Recognition of a SnoaL-like domain by a nanobody

A protein surface that mixes hydrocarbon with charge poses a double problem. Its nonpolar groups are best shielded from water, while its charged groups give up water only at a cost. The site considered here, on a SnoaL-like domain-containing protein from the Terrabacteria group, was such a mixture of aromatic, aliphatic, proline and acidic residues.

Target sequence: MTEPIEALVRSHLFEVFGQRDARLRFAAVERVYAEDVQFADPDGVVVGREALNTKAQGLLDDAPSFVFDQDGPIHVNHDLSVLAWTFGPEGQPPVVKGMDICLVRDNVIAKVYTVITKAP

Starting nanobody sequence: QVQLVESGGGLVQPGGSLRLSCAASGFSLSGFLIRYVGWFRQAPGQGLEAVAAIRVSDGSTYYADSVKGRFTISRDNSKNTLYLQMNSLRAEDTAVYYCAAERYDLRTLEFLYAYWGQGTLVTVSS

Predicted structure:
């Protein structure tokens, strides 16, 4: 069964970048992304599931009390989706806000662009 | 291991110029938990003074009134390095200059200058 684009994008945020259990995250990475996924944020571009997983682990390790929240609805236009999010300590005002623009190919995420929209 | 290392200090005559560099390692000067990166100075017998800063998120700059128009802060994200160009130096610019980064503190839930270099001495004297 092909996952709908919204389900893939929620999993990208909550089951990968928001998932601190490495075993659960790795299983989601293999389901959600193309083998050659490109992940681009302001610091640079990484390619492949392993590099993306390492990026997610590093982010979560740097901010051990932070959680992601979805900030409004996911917007979809054919193979493209936009997910706004917040990131910060649970129960506190968020520290960072951003958007992930995801491109789906063959029913998996092939490219992600992360844009920071508000930072302190 | 987080580290900030200043260089470029020394002895210079009044009216001269000097360029300070600050190389960061163990963290990114453009990291999302870093709010300001900047320069502080402490003259003999004086308190610590904020000299110049860059807001990481948008690149906007701040200068103390005492250095405005004479000093220029800049950064090179590809080299993870912060700079302070100091022109038209005066005797009162004599101080130890520190590079510093303001980071979100996970314990206090506030931004504070948690990362500091060991300082570089600038002496402006005839």
């Amino acid at each position: 069964m092909t996952e709908p684009i919204e389900a893939l994008v929620r999993s990208h945020l909550f089951e990968v970048f928001g998932q601190r259990d490495a075993r659960l995250r790795f299983a989601a990475v293999e389901r959600v992304y193309a083998e050659d996924v490109q992940f681009a944020d302001p610091d640079g571009v990484v390619v492949g599931r392993e590099a993306l997983n390492t990026k997610a682990q590093g982010l979560l390790d740097d901010a051990p009390s932070f959680v992601f929240d979805q900030d409004g609805p996911i917007h979809v236009n054919h193979d493209l989706s936009v997910l706004a999010w917040t990131f910060g300590p649970e129960g506190q005002p968020p520290v960072v806000k951003g958007m992930d623009i995801c491109l789906v190919r063959d029913n998996v995420i092939a490219k992600v662009y992360t844009v920071i929209t508000k930072a302190p | 291991q987080v580290q900030l290392v200043e260089s470029g200090g020394g002895l210079v005559q009044p009216g001269g110029s000097l360029r300070l560099s600050c190389a960061a390692s163990g963290f990114s000067l453009s990291g999302f938990l870093i709010r300001y990166v900047g320069w502080f100075r402490q003259a003999p017998g004086q308190g610590l003074e904020a000299v110049a800063a860059i807001r990481v998120s948008d690149g906007s700059t701040y200068y103390a009134d005492s250095v405005k128009g004479r000093f220029t802060i800049s950064r090179d994200n590809s080299k993870n390095t912060l700079y302070l160009q100091m022109n038209s130096l005066r005797a009162e610019d004599t101080a130890v200059y520190y590079c510093a980064a303001e980071r979100y503190d996970l314990r206090t839930l506030e931004f504070l200058y948690a990362y500091w270099g060991q300082g570089t001495l600038v002496t402006v004297s005839s």

All structures and changes in binding came from computation on predicted interfaces, and none was measured. Residues are numbered sequentially along each chain, without an antibody numbering scheme.

At the outset, all three complementarity-determining regions (CDRs) of the binder met the target. CDR1 contributed Ser30, Phe32, Leu33 and Arg35, CDR2 contributed Arg55 and Ser57, and CDR3 contributed Arg103, Tyr104, Leu106, Leu109 and Phe111. A script chose the substitutions, and each trial was built on and compared with the best design so far, called the parent.

In trial 1, with F111I in CDR3, the binder was predicted to bind less avidly. Phe111 had rested against Val95 and Pro120 of the target, whereas the variant could not be placed reliably. Isoleucine is also hydrophobic, so the loss suggested a need for the reach or flat face of the ring. The starting design remained the parent.

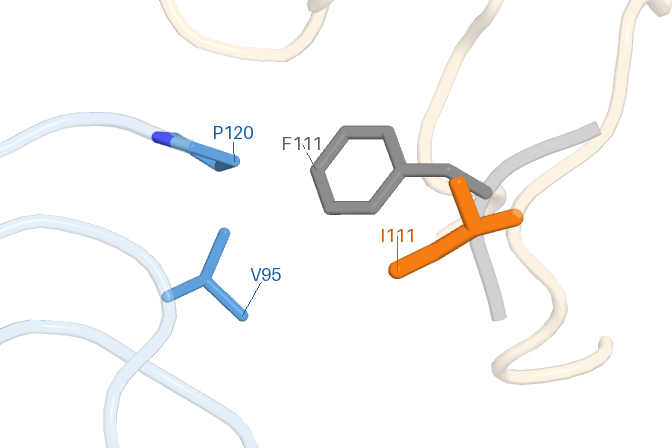
F111I is laid onto the parent's pose, with the old side chain gray, the new one orange and target residues Val95 and Pro120 blue. Each close-up shows one of several predicted models, with close polar atoms joined by dashes; the discussion ignores those that don't recur across predictions.

In trial 2, the complex bearing R55Y and S57L in CDR2 was computed to be looser than the parent's. Arg55 had donated a hydrogen bond to the backbone of target Pro120, and Ser57 had lain against target Ala119. No dependable binding geometry emerged. Loss of the flexible donor or crowding by leucine could have been responsible, and the pair was discarded.

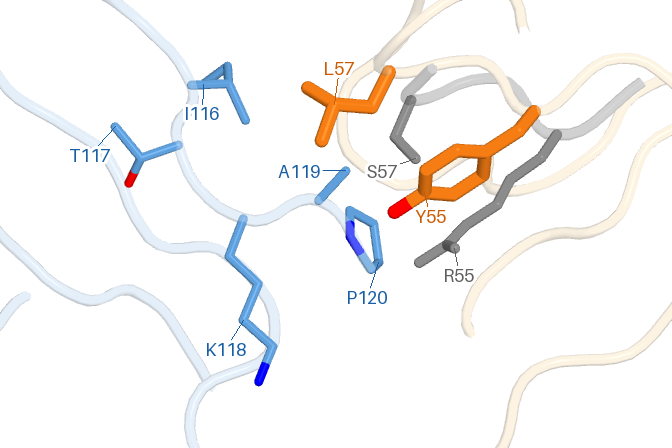
R55Y and S57L are shown beside the target segment from Ile116 to Pro120.

In trial 3, L33G and L106P yielded a looser predicted binder and were not kept. Both leucines had touched target Phe66, and Leu106 also met target Ala63 and Pro64. The variant's position was uncertain. Glycine removes a side chain and frees the backbone, while proline restricts it, so either packing or loop shape may have suffered.

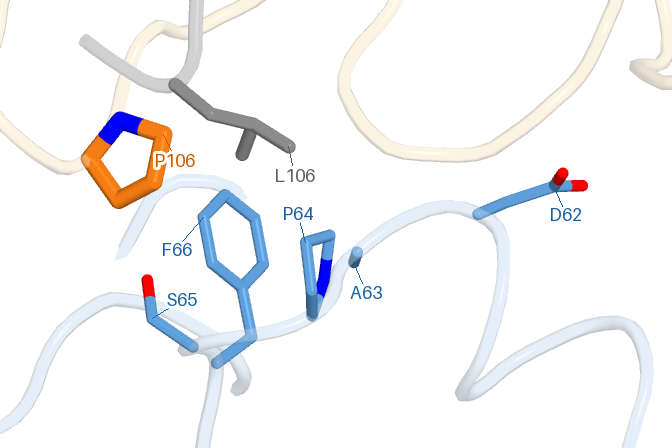
L106P is shown with the target stretch from Asp62 to Phe66.

In trial 4, F32I with R55M was expected to disfavor complex formation, and the parent stood. Phe32 had occupied a hydrophobic patch formed by target Leu59, Phe87 and Val96. Isoleucine offers less surface to such a patch, and methionine cannot reproduce the hydrogen bond of Arg55. Neither substitution was tried alone, and the variant gave no trustworthy structure.

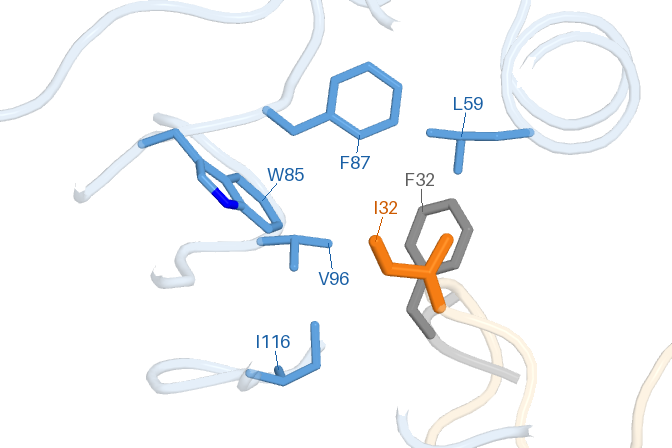
F32I is shown among target Leu59, Trp85, Phe87, Val96 and Ile116.

In trial 5, the G31S variant gained predicted affinity and became the parent. Neither glycine nor serine at this CDR1 position made a persistent target contact, although binder Ser57 acquired a hydrogen bond to the backbone of target Pro120. The benefit was presumably indirect. Serine allows fewer backbone conformations than glycine and may have steadied the loop carrying Phe32 and Leu33.

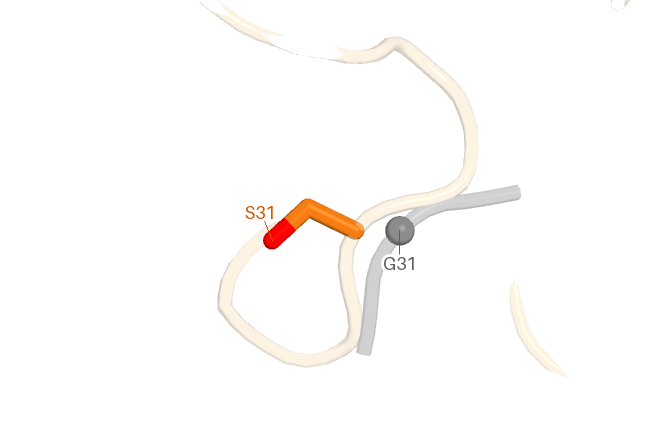
G31S is shown with no target residue near enough to be drawn.

In trial 6, with S28T and L112Y, the binder was expected to hold the target less avidly, and both were dropped. Ser28 in CDR1 had made no lasting contact, and threonine only grazed target Asp43. Position 112 in CDR3 had no regular partner on the target before or after. The contacts did not explain the loss.

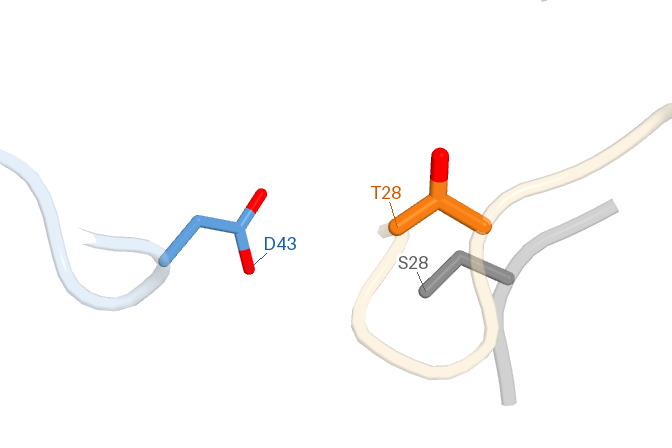
S28T is shown near target Asp43.

In trial 7, the modelled complex bearing F111Y was far looser than the parent's. Phe111 lay against target Pro120 in the parent, but no reliable arrangement was found for the variant, which was set aside. Tyrosine adds only a hydroxyl group, so the tip of the ring probably lacked either room or a polar partner for it.

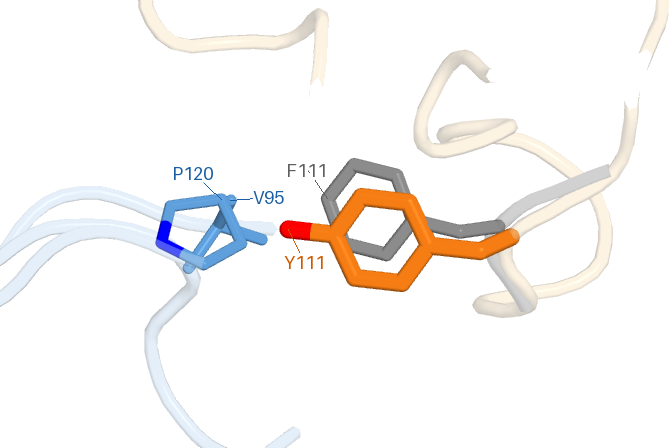
F111Y is laid onto the parent's pose beside target Val95 and Pro120.

In trial 8, Y104K in CDR3 yielded a much weaker predicted binder and was rejected. Tyr104 had spanned target Phe66, Pro89 and Val95, and without it the binder had no well-defined position. Lysine would bring a narrow chain and a charge to nonpolar groups previously covered by a broad ring, a plausible reason for so large a loss.

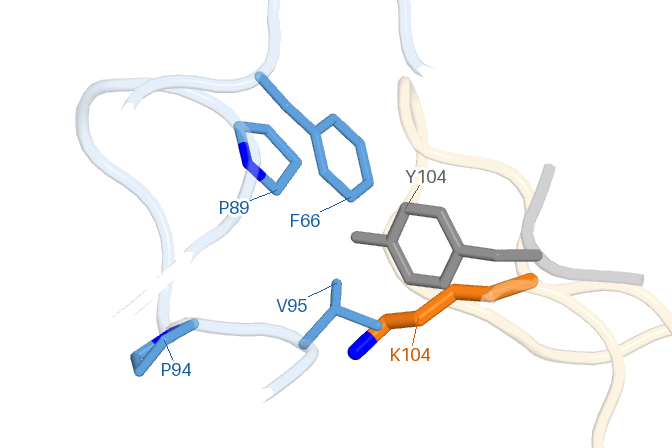
Y104K is laid onto the parent's pose near target Phe66, Pro89, Pro94 and Val95.

In trial 9, Y104K with L106F was predicted to disfavor complex formation strongly. In the parent, which was retained, Tyr104 and Leu106 shared target Phe66 and Pro89. The variant's contacts could not be assigned. Since Y104K alone had produced a large loss, the result said little about phenylalanine at position 106.

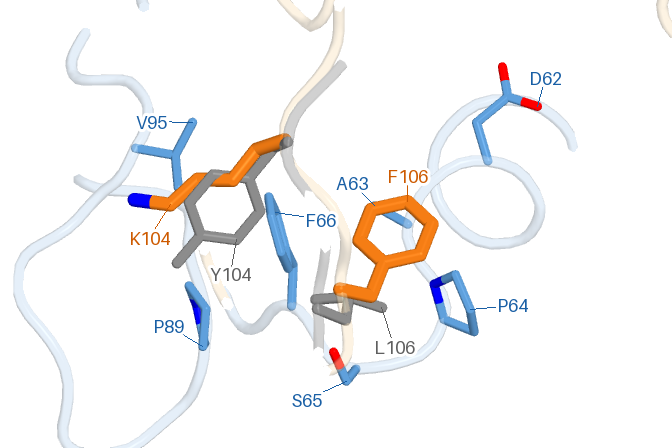
Y104K and L106F are shown with target Asp62 to Phe66, Pro89 and Val95.

In trial 10, the variant carrying I34L and F111W lost computed affinity and went no further. Ile34 in CDR1 had no stable target contact, whereas Phe111 touched target Pro120. The variant settled into no convincing orientation. The larger indole may have fitted poorly, in keeping with the other replacements of Phe111, but an effect of Leu34 could not be excluded.

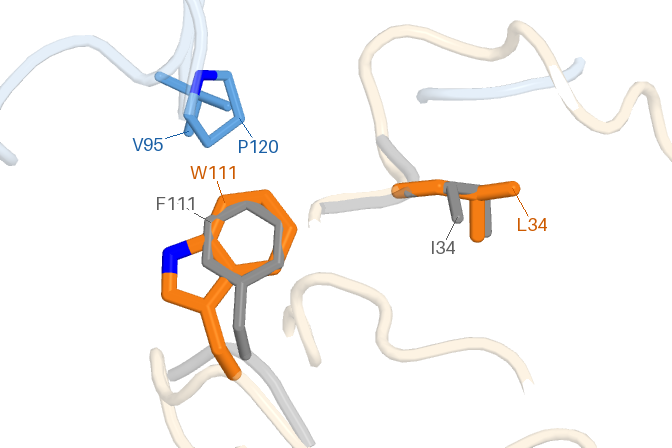
I34L and F111W are shown with target Val95 and Pro120.

In trial 11, with L106S, the binder was predicted to bind about as before. Leucine's packing against target Phe66 and Pro89 gave way to a glancing contact between serine and target Ser65. That packing apparently contributed little on balance, perhaps because the position lay near enough to solvent to suit a small polar group. The parent kept Leu106.

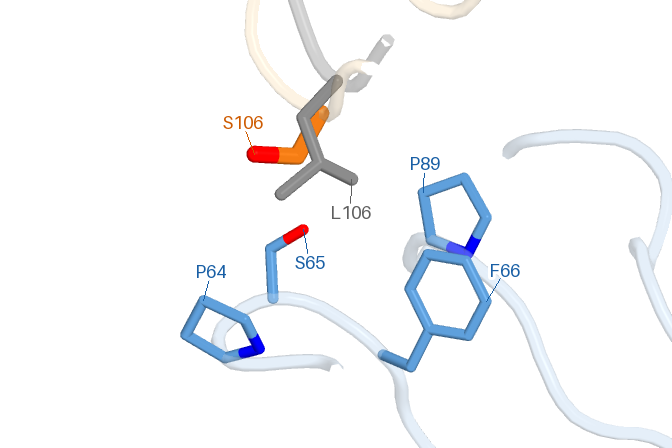
L106S is shown with target Pro64, Ser65, Phe66 and Pro89.

In trial 12, the complex bearing S30H and Y104K was computed to be much looser, and the parent was unchanged. Ser30 had only brushed target Asp43, while Tyr104 had covered its nonpolar patch. The variant could not be positioned with any certainty. The lysine was sufficient to account for the result, leaving the effect of histidine unknown.

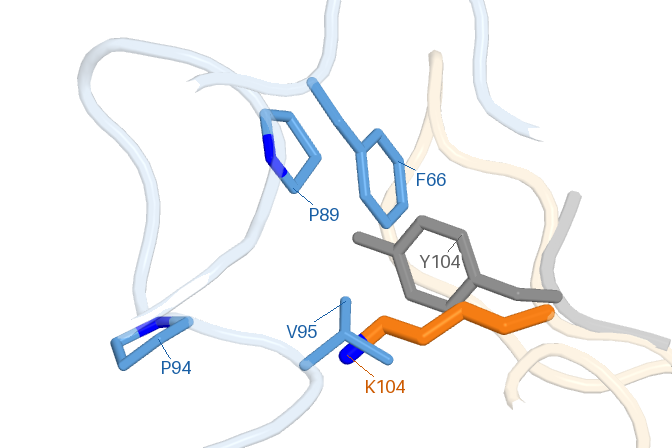
Y104K is superimposed on the parent's pose beside target Phe66, Pro89, Pro94 and Val95.

In trial 13, Y104W and F111W yielded a far looser modelled binder and were discarded. The original rings had met target Phe66, Pro89, Val95 and Pro120 between them, and no credible fit emerged for two tryptophans. Aromatic character alone was evidently insufficient. Excess bulk was a reasonable explanation, though it could not be assigned to one position.

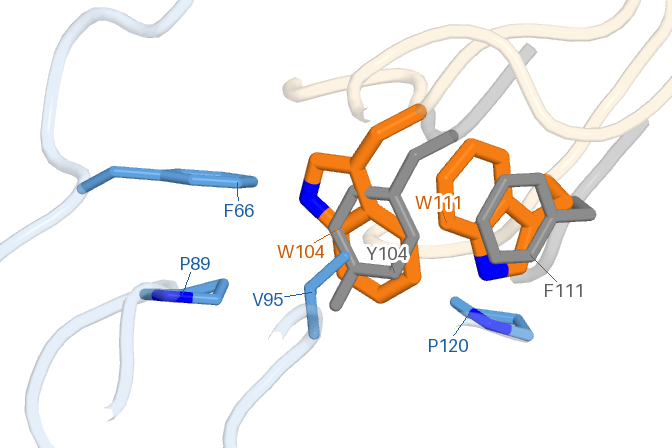
Y104W and F111W are shown with target Phe66, Pro89, Val95 and Pro120.

In trial 14, S30Y with L109E was expected to disfavor association, and neither was kept. Tyr30, like serine, merely skimmed target Asp43. Glu109 preserved leucine's contact with target Gln92 and added a hydrogen bond to it. Binder Ser28 gained a hydrogen bond to Asp43, and binder Leu33 reached target Leu59 and Phe87, but Ser57 lost its bond to the target backbone. The added contacts did not amount to an improvement, possibly because a carboxylate is costly to desolvate against a neutral partner.

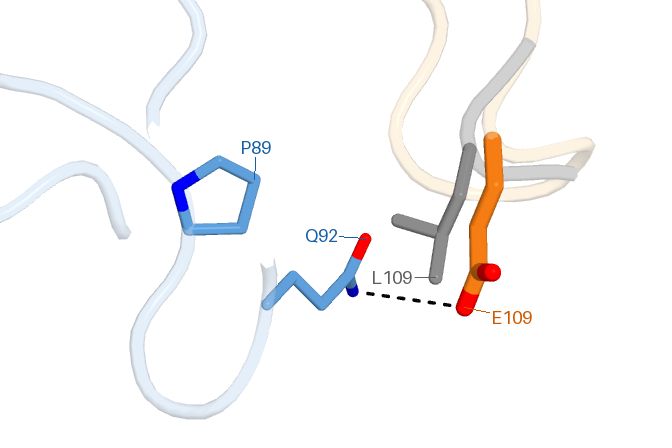
L109E is shown beside target Pro89 and Gln92.

In trial 15, the variant carrying S57G and L109N gained predicted affinity and became the parent. Gly57 gave up serine's hydrogen bond to the backbone of target Pro120 and lightly touched target Ala119. Asn109 lay against target Gln92, as leucine had. In CDR1, Phe32 gained contact with target Phe66, while Leu33 lost contact with target Ala63. A neutral amide may have suited the neighboring glutamine, but the contacts offered no clear explanation, and neither substitution could be credited alone.

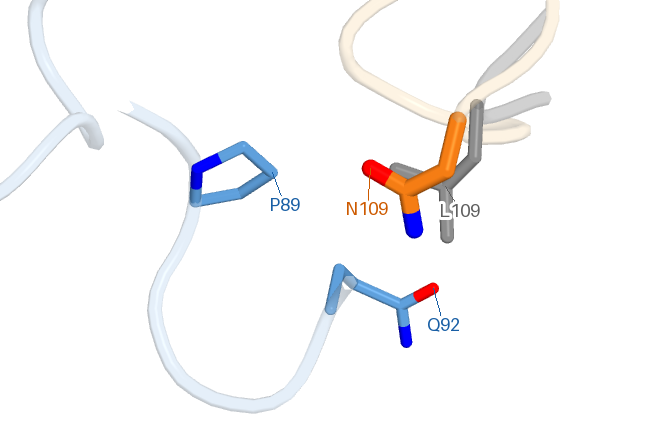
L109N is shown beside target Pro89 and Gln92.

In trial 16, with I34R and G57S, the binder was predicted to bind far more avidly, and both were carried forward. Where Ile34 had lacked a consistent partner, Arg34 formed a salt bridge with Asp62 on a target helix. The restored Ser57 only grazed target Ala119 and Pro120. Binder Phe32 exchanged target Phe66 and Phe87 for Trp85 and Ile116, binder Ser28 gained a hydrogen bond to target Asp43, and binder Leu106 lost contact with target Pro64. The new charge pair, with an accompanying shift of CDR1, was the likeliest source of the gain, although arginine was not tested alone.

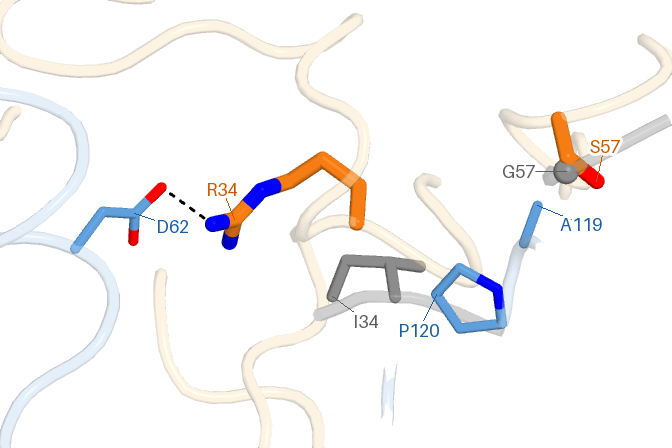
I34R and G57S are shown with target Asp62, Ala119 and Pro120.

In trial 17, the complex bearing R103P and F111Y was computed to be far looser than the parent's, and the pair was rejected. Arg103 had rested on target Pro64, and Phe111 on target Val95 and Pro120. No secure binding mode was found. Proline may have distorted CDR3, but F111Y had been very damaging by itself in an earlier parent and could have sufficed here.

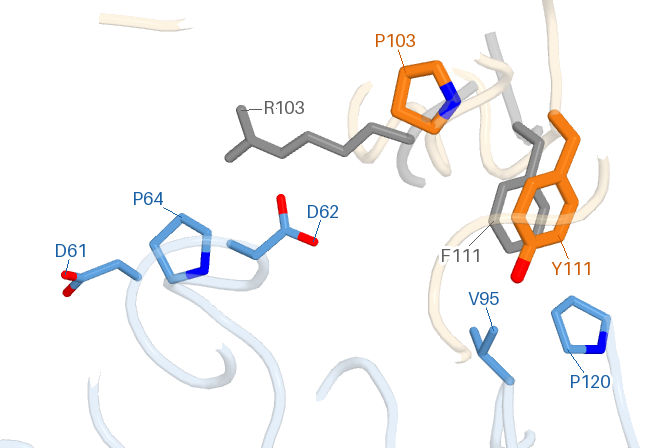
R103P and F111Y are shown with target Asp61, Asp62, Pro64, Val95 and Pro120.

The best design was that of trial 16, which had a confidently modelled interface and was predicted to bind far better than the starting nanobody. It differed from the start by G31S, I34R and L109N, position 57 having returned to serine.

Final sequence: QVQLVESGGGLVQPGGSLRLSCAASGFSLSSFLRRYVGWFRQAPGQGLEAVAAIRVSDGSTYYADSVKGRFTISRDNSKNTLYLQMNSLRAEDTAVYYCAAERYDLRTNEFLYAYWGQGTLVTVSS

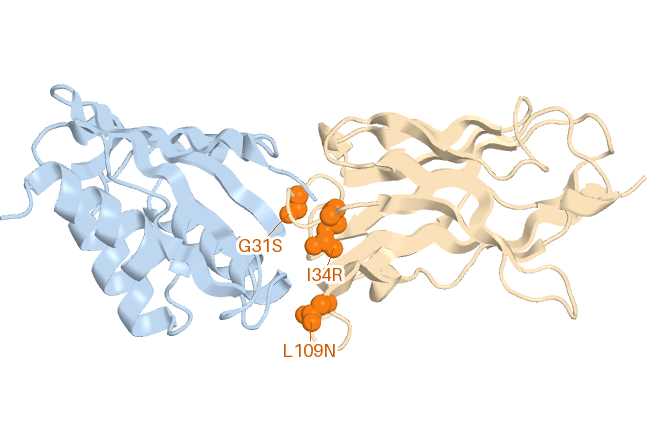
The whole final complex is shown with the target pale blue, the binder pale orange and the side chains that differ from the start as orange spheres.

Against this target, the predictions favored a closely fitted hydrophobic center. In CDR1, Phe32 covered target Leu59, Trp85, Val96 and Ile116, with Leu33 beside it reaching target Phe66 and Phe87. In CDR3, Tyr104 lay across target Phe66, Pro89 and Val95, and Phe111 met target Val95 and Pro120. The evidence was firmest for these CDR3 rings, which were each replaced singly. Phe32 and Leu33 were changed only in pairs, as was Arg55, the donor to the backbone of target Pro120.

Around that center, the predictions favored partners for the target's carboxylates: binder Arg34 and Tyr115 for Asp62, and the small hydroxyl side chains of binder Ser28 and Ser30 for Asp43. Serine was preferred to glycine at binder position 31 despite making no steady contact, position 106 accepted leucine or serine, and a neutral amide was compatible with position 109. The predictions argued against lysine at 104 and against making Phe111 aliphatic or hydroxylated. Less certainly, because the evidence came from paired substitutions, they also argued against tryptophan at 104 and 111, proline at 103 or 106, and glutamate at 109.